Designing a minibinder against a bacterial DUF4065 domain-containing protein

Target sequence: MGRYKAIDIARWFIFRNCEDVNNGEDERMTLLKLLKLLYYAEGCSLALDKGSLFDEKIVAWEHGPVVEEVWRSFDNAYDLHTDESEMVKSLSKIRGEDKELLEDVYSVFGKYSASGLRNKTHAESPWLDATSGGRKFNSEISRQSIVEYFKENYVKN

Starting binder sequence: PRKRFTEEEEELLYELLQKMSPEDRERYLRFNERFNVPPPPPGELSFSSSSPSSYLLILLAYLYP

Folding the sequences together gives this model.
Amino acid sequence: MGRYKAIDIARWFIFRNCEDVNNGEDERMTLLKLLKLLYYAEGCSLALDKGSLFDEKIVAWEHGPVVEEVWRSFDNAYDLHTDESEMVKSLSKIRGEDKELLEDVYSVFGKYSASGLRNKTHAESPWLDATSGGRKFNSEISRQSIVEYFKENYVKN
Amino acid sequence: PRKRFTEEEEELLYELLQKMSPEDRERYLRFNERFNVPPPPPGELSFSSSSPSSYLLILLAYLYP
């Protein structure tokens, strides 16, 4: 029951990062970092009992969780080009309270580099369980495992 | 709220917070009161705090052949 397509959330992060790049406050977002921010955004949404942001599967690759549909959408991992009209359409779909969550994820998890986020996912049970400790890849990371980890390890209570 | 960070993580967090704008700091702290996300360790910070490592370039070559 995802509220959005994953690509629309991805484009929000790309646009948000472009604002910081244009202001000299951040580097250009790579595909690796984008894919990790999508994972953390979904995990935070689930852990706050807001439901899924998107329904696309999250798959455990060697270098961390990946939304394969988003990975397939970009030909260049260093230049995340999006047609301007598609960007405007994607941004218009995102509701205000979800924008606040995405801003939070960008601000907090975005302090990590791409490799830092990858390393972080490698130490967390959703990826570890789906890969049997890094021994096999391409299995789906279940939303249940994500919710359980984020509630137990991130949410204060 | 209870602390969930080591002394080293607390020091890194304070240093990170000092580099933020007031608006970013407020957002970061407000979210982290709920989510308790540790600060990045040294060498894993984004551009605004450190340069990306050359490992990132090598990793991207493996992820996106």

Every structure and binding effect described here was predicted by computation, and none was measured.

Mutant 1. V37I/P38E/P40Y/F47Y in the binder was expected to lower affinity greatly relative to the starting design, the first reference. V37 had rested against the target's V108, F109 and Y154, P40 against its K111 and Y112, and F47 against its E27, while the P38 backbone hydrogen-bonded to target Y112. No reliable pose emerged. Extra bulk and the loss of two stiffening prolines may have disturbed the loop.

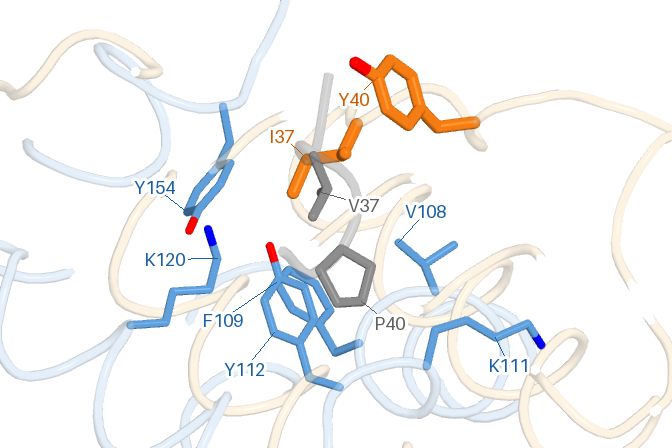
V37I and P40Y overlaid on the earlier pose near target V108, F109, K111 and Y112, with old side chains gray, new ones orange and target residues blue. The close-ups each come from a single predicted structure, whose polar contacts are dashed; only those that persist from model to model count as bonds in the text.

Mutant 2. Consider M20Q/R27K, which was predicted to worsen binding and was dropped. M20 had lain against target K111, and R27, in the binder's second helix, had formed salt bridges with target E100 and D104. The mutant could not be placed with confidence. Lysine kept the charge but perhaps lacked the reach and broad guanidinium group needed to span two carboxylates, although M20Q may also have contributed.

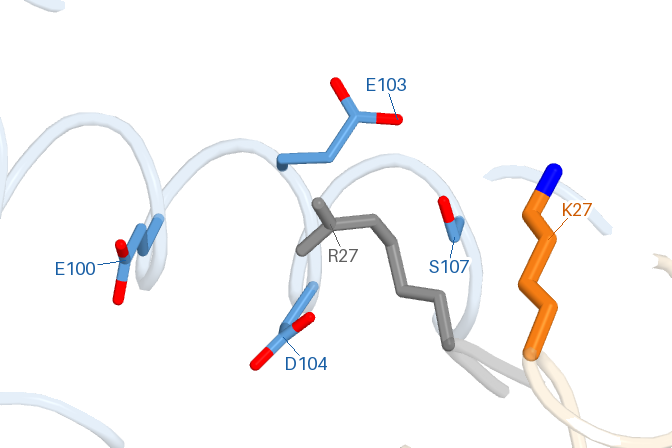
R27K beside target E100, E103, D104 and S107.

Mutant 3. E15A/S51R, in the binder's first helix and a loop, favored binding in the model and became the reference. Neither position touched the target steadily before or after, but binder S46 gained a hydrogen bond to the backbone of target G110. The added positive charge might have suited the acidic target loop nearby; the contacts did not settle the cause.

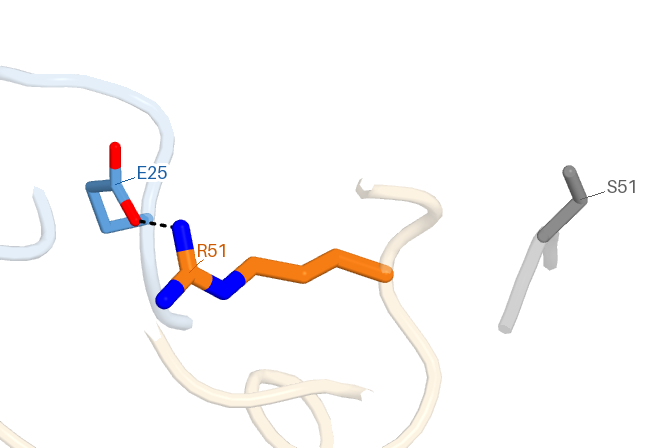
S51R near target E25, with the old binder laid onto the new pose.

Mutant 4. The Q18A/D24A/N36S/R51Q variant was compared with the reference, and its predicted binding was worse, so it was discarded. Alanine removed D24's hydrogen bond to target S107 and salt bridge with target K111, and binder R27, Y28 and S46 each lost a contact. S36 preserved the contacts of N36, and positions 18 and 51 had no steady ones, making D24A the likeliest cause.

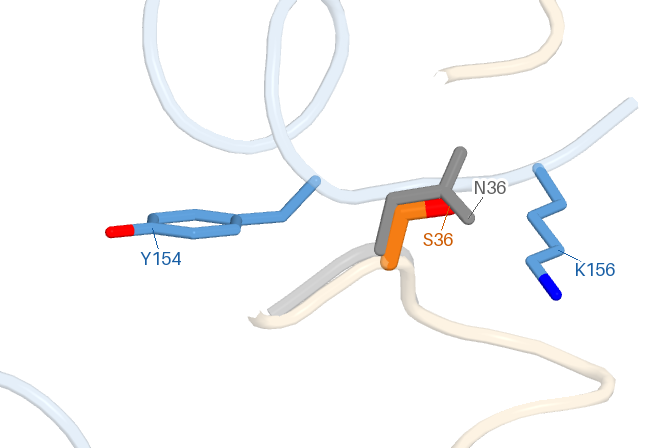
N36S beside target Y154 and K156.

Mutant 5. R27Q/E44Y in the binder was expected to reduce affinity sharply, and the reference stood. Glutamine could not replace R27's salt bridges to target E100 and D104. The loop residue E44 had hydrogen-bonded to target N119, lain against G116 and paired its backbone with S113, a setting that might not accommodate a bulky ring. No dependable pose was found to show which change mattered more.

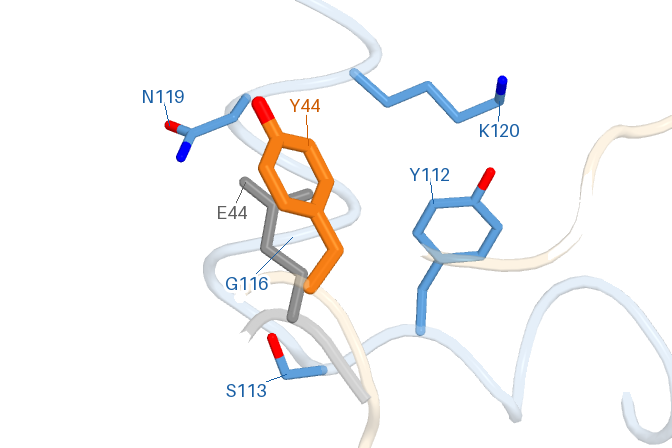
E44Y near target S113, G116 and N119.

Mutant 6. Consider R34Y/L45V, which made modelled binding far worse and was set aside. R34, in the second helix, had formed a salt bridge with target D104 and a backbone hydrogen bond with target K156, whereas L45 only grazed target residues 111 to 113. The mutant's placement was uncertain. Loss of the charge was one plausible cause, and a β-branched valine constraining the loop was another.

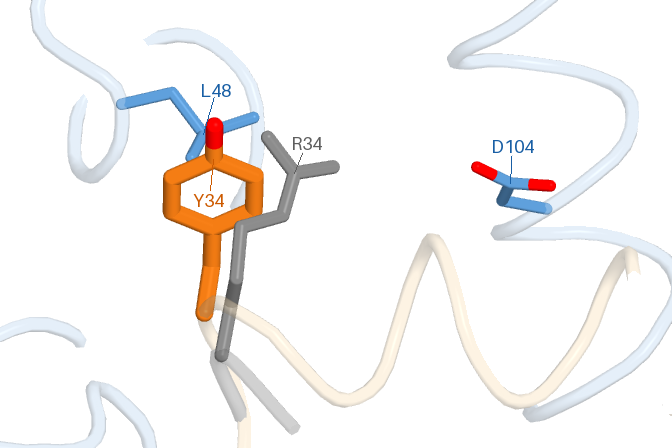
R34Y near target L48 and D104.

Mutant 7. P1G/R2P/E10K/L56E, spread along the binder, favored predicted binding and was carried forward. None of the original residues had a steady contact. Afterwards P2 leaned on target K156, while the other three positions remained unengaged. Exchanging arginine for proline may have removed repulsion near that lysine and steadied the N-terminus, though the substitution was not tested alone.

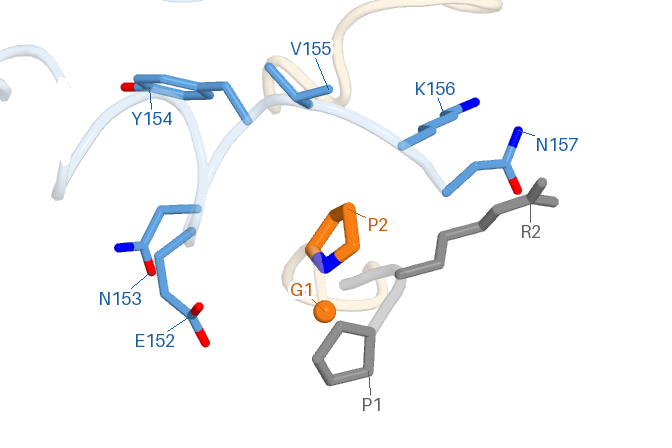
R2P and P1G beside target residues E152 to N157.

Mutant 8. The F47L/S50A variant was judged worse than the reference in computed binding and was not kept. F47 had covered target D26 and E27, but leucine reached only E27, and binder S46 lost its hydrogen bond to target G110. Position 50 made no steady contact either way. The broad ring probably supported this loop better than a smaller aliphatic side chain.

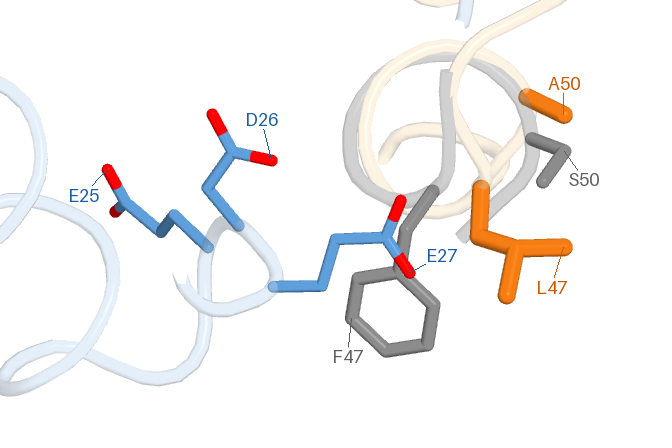
F47L and S50A near target E25, D26 and E27.

Mutant 9. R27H/E44S in the binder was expected to weaken affinity severely and was rejected. Histidine, shorter and mostly uncharged, hydrogen-bonded to target D104 but made neither of arginine's salt bridges. S44 retained the backbone bonds to target S113 but lost G116 and N119. Binder P39 and S46 also lost hydrogen bonds, and a new salt bridge from binder R30 to target D104 evidently did not compensate. Both original side chains appeared to supply reach that their replacements lacked.

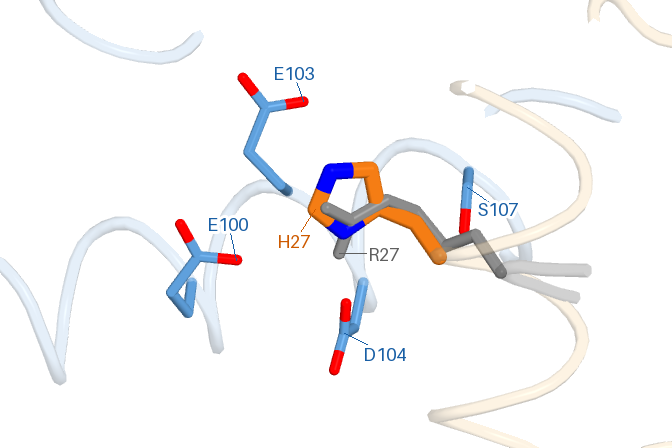
H27 and the original R27 beside target E100, E103, D104 and S107.

Mutant 10. Consider S48A/R51K, which left predicted binding about the same, so the reference stayed. A48 rested on target D26 as serine had. R51 by now donated a hydrogen bond to the backbone of target G24, and lysine did likewise. The hydroxyl at position 48 therefore seemed dispensable, and either long, basic side chain could serve at 51.

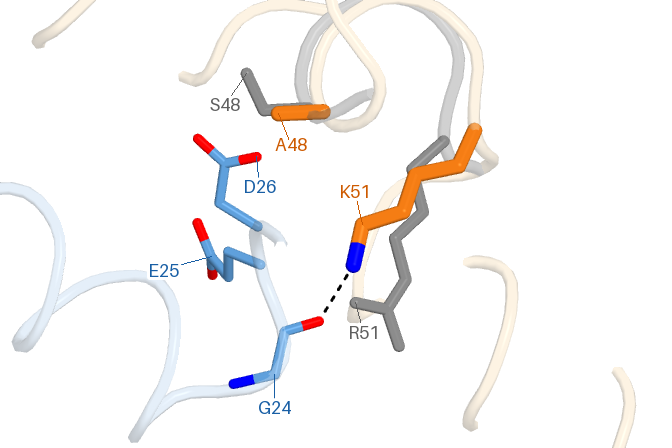
R51K and S48A beside target G24, E25 and D26.

Mutant 11. K3R/L63G, near the two ends of the binder, favored binding in the prediction and became the reference. K3 had only brushed target N153, and neither R3 nor either residue at 63 made a steady contact. However, binder G1 gained a backbone hydrogen bond to target E152, and binder P2 settled against target N153. Any benefit was probably indirect, perhaps through a repositioned N-terminus.

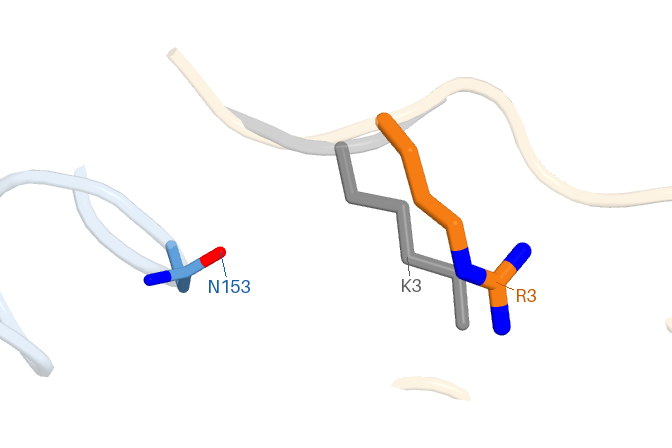
K3R near target N153.

Mutant 12. The Y14E/I58R variant was rated roughly equivalent to the reference in predicted binding and was not adopted. These positions, in the first and third helices, had no lasting contact with the target before or after. Even large changes of charge were tolerated there, presumably because both lay outside the interface.

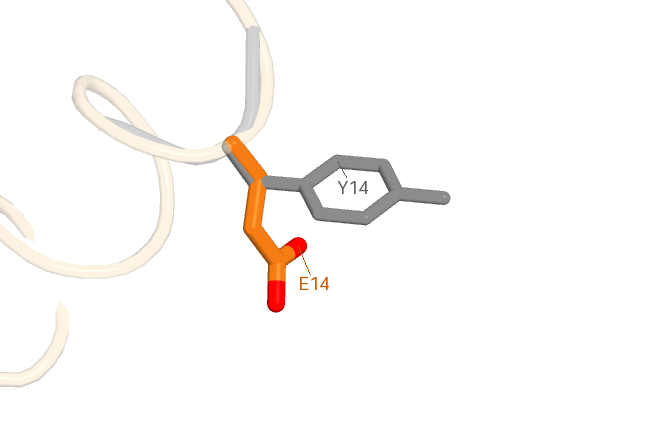
Y14E, with no target residue close enough to be drawn.

Mutant 13. N36P/S49P in the binder was expected to leave affinity essentially intact, and the reference was unchanged. Proline, having no amide hydrogen, lost N36's backbone bond to target Y154 but still touched target K156, while position 49 gave up a marginal contact with target K111. Binder N32 lost its backbone bond to K156 and F31 its contact with target F109. New hydrogen bonds from binder G1 and S46 to target E152 and D26, respectively, may have offset these losses.

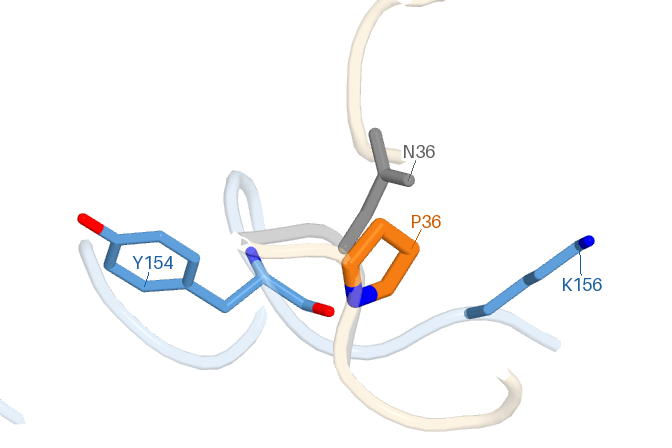
N36P beside target Y154 and K156.

Mutant 14. Consider E11A/D24S, which worsened computed binding and was dropped. Position 11 never engaged the target steadily. Serine at 24, although polar, preserved neither the hydrogen bond to target S107 nor the salt bridge with target K111, and binder R27 again lost contact with S107. Together with mutant 4, this suggested that the second helix benefited from a carboxylate here.

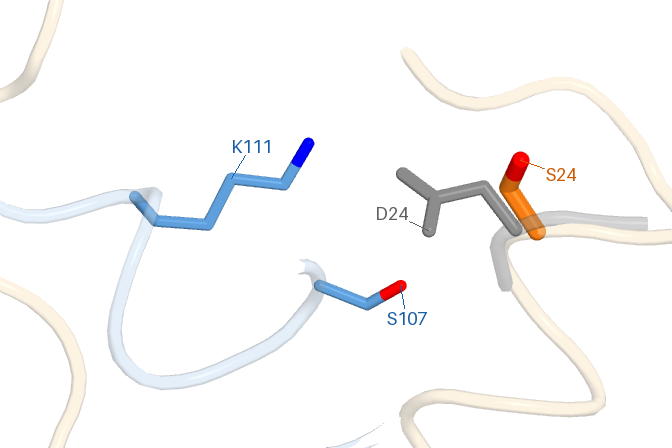
D24S beside target S107 and K111.

Mutant 15. F35W/N36L/P41S/F47L within the binding region strongly disfavored predicted binding and was discarded. F35 had nestled among the target's C44, A47, L48, Y154 and V155, a largely hydrophobic pocket that tryptophan may have overfilled. Yet no trustworthy pose was obtained, and the other substitutions altered residues next to target K156, Y112 and D26. F47L had also appeared in the weaker mutant 8, so F35W could not be singled out.

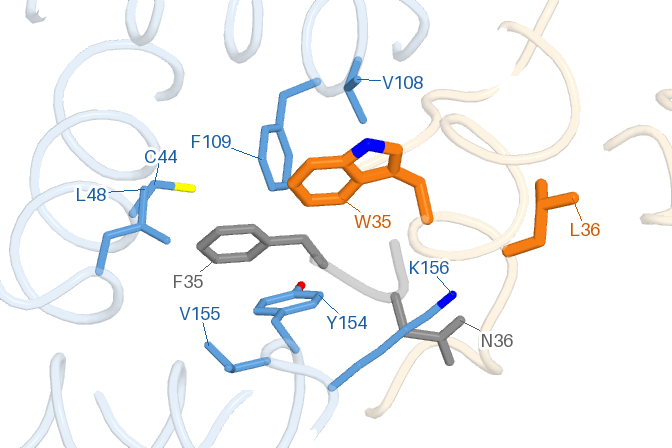
F35W and N36L overlaid on the earlier pose near target C44, L48, Y154, V155 and K156.

Mutant 16. The N32L/N36P variant was judged to bind less well than the reference in the model and was not retained. N32's backbone bond to target K156 gave way to glancing contacts with V108 and K156, and P36 again lost the bond to target Y154. Both bonds had also vanished in mutant 13 without net cost. This time binder D24 additionally lost target S107 and K111, and binder M20 lost K111, suggesting that leucine had shifted the second helix.

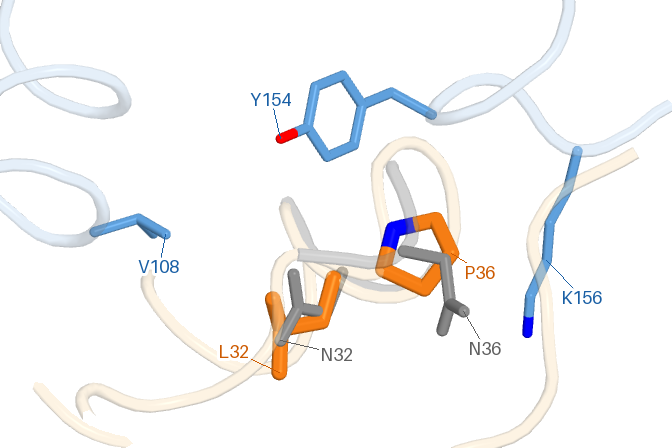
N36P and N32L near target V108, Y154 and K156.

Mutant 17. R27K/P39K/F47T/S49L in the binder was expected to lower affinity drastically and was rejected. It replaced the arginine that bridged target E100 and D104, a proline whose backbone bonded to target Y112, the ring lying on target D26 and E27, and a serine just touching target K111. With no credible pose, the cause stayed unresolved, although the result agreed with earlier substitutions at 27 and 47.

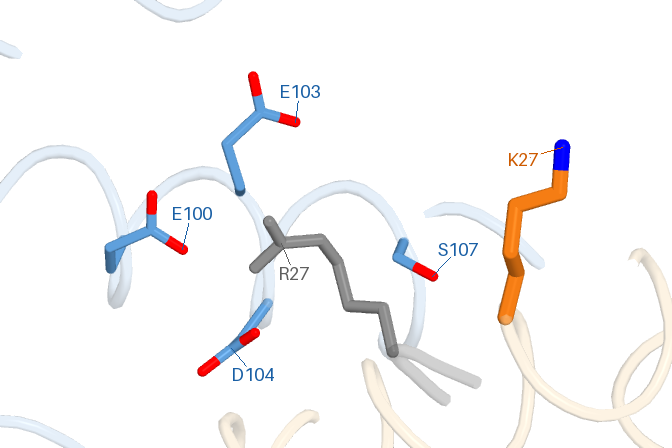
R27K overlaid on the earlier pose beside target E100, E103, D104 and S107.

The best design overall was mutant 11, which carried P1G/R2P/K3R/E10K/E15A/S51R/L56E/L63G. Its interface was modelled with confidence, and its predicted binding was far better than that of the starting design.

Final binder sequence: GPRRFTEEEKELLYALLQKMSPEDRERYLRFNERFNVPPPPPGELSFSSSRPSSYELILLAYGYP

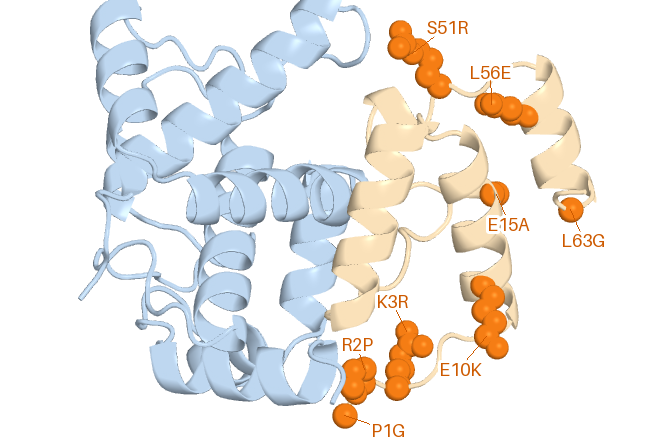
The final complex, with the target pale blue, the binder pale orange and side chains that differ from the start shown as orange spheres.

The predictions favored an interface carried by the binder's second helix and the loop after it. In the helix, they favored an acidic D24 facing target S107 and K111, and an arginine at 27 spanning target E100 and D104. Binder Y28, F31 and V37 supplied nonpolar cover around target V108 and F109, and phenylalanine at 35 filled the pocket by target L48 and Y154, though Y28 and F31 were never varied. Further along, the favored loop kept P38 to P40 beside target Y112, a long acidic E44 reaching target N119, and F47 over target D26 and E27.

The predicted gains came from the periphery, where G1 and P2 ended up against the target's C-terminal region and a basic residue at 51 reached target G24. Binder positions 14, 48 and 58 tolerated change. The predictions argued against replacing D24, R27, E44 or F47, enlarging F35 or V37, removing the prolines at 38 to 40, or introducing N32L or R34Y. Because every mutant combined substitutions, these preferences remained inferences, best supported at positions 24 and 27.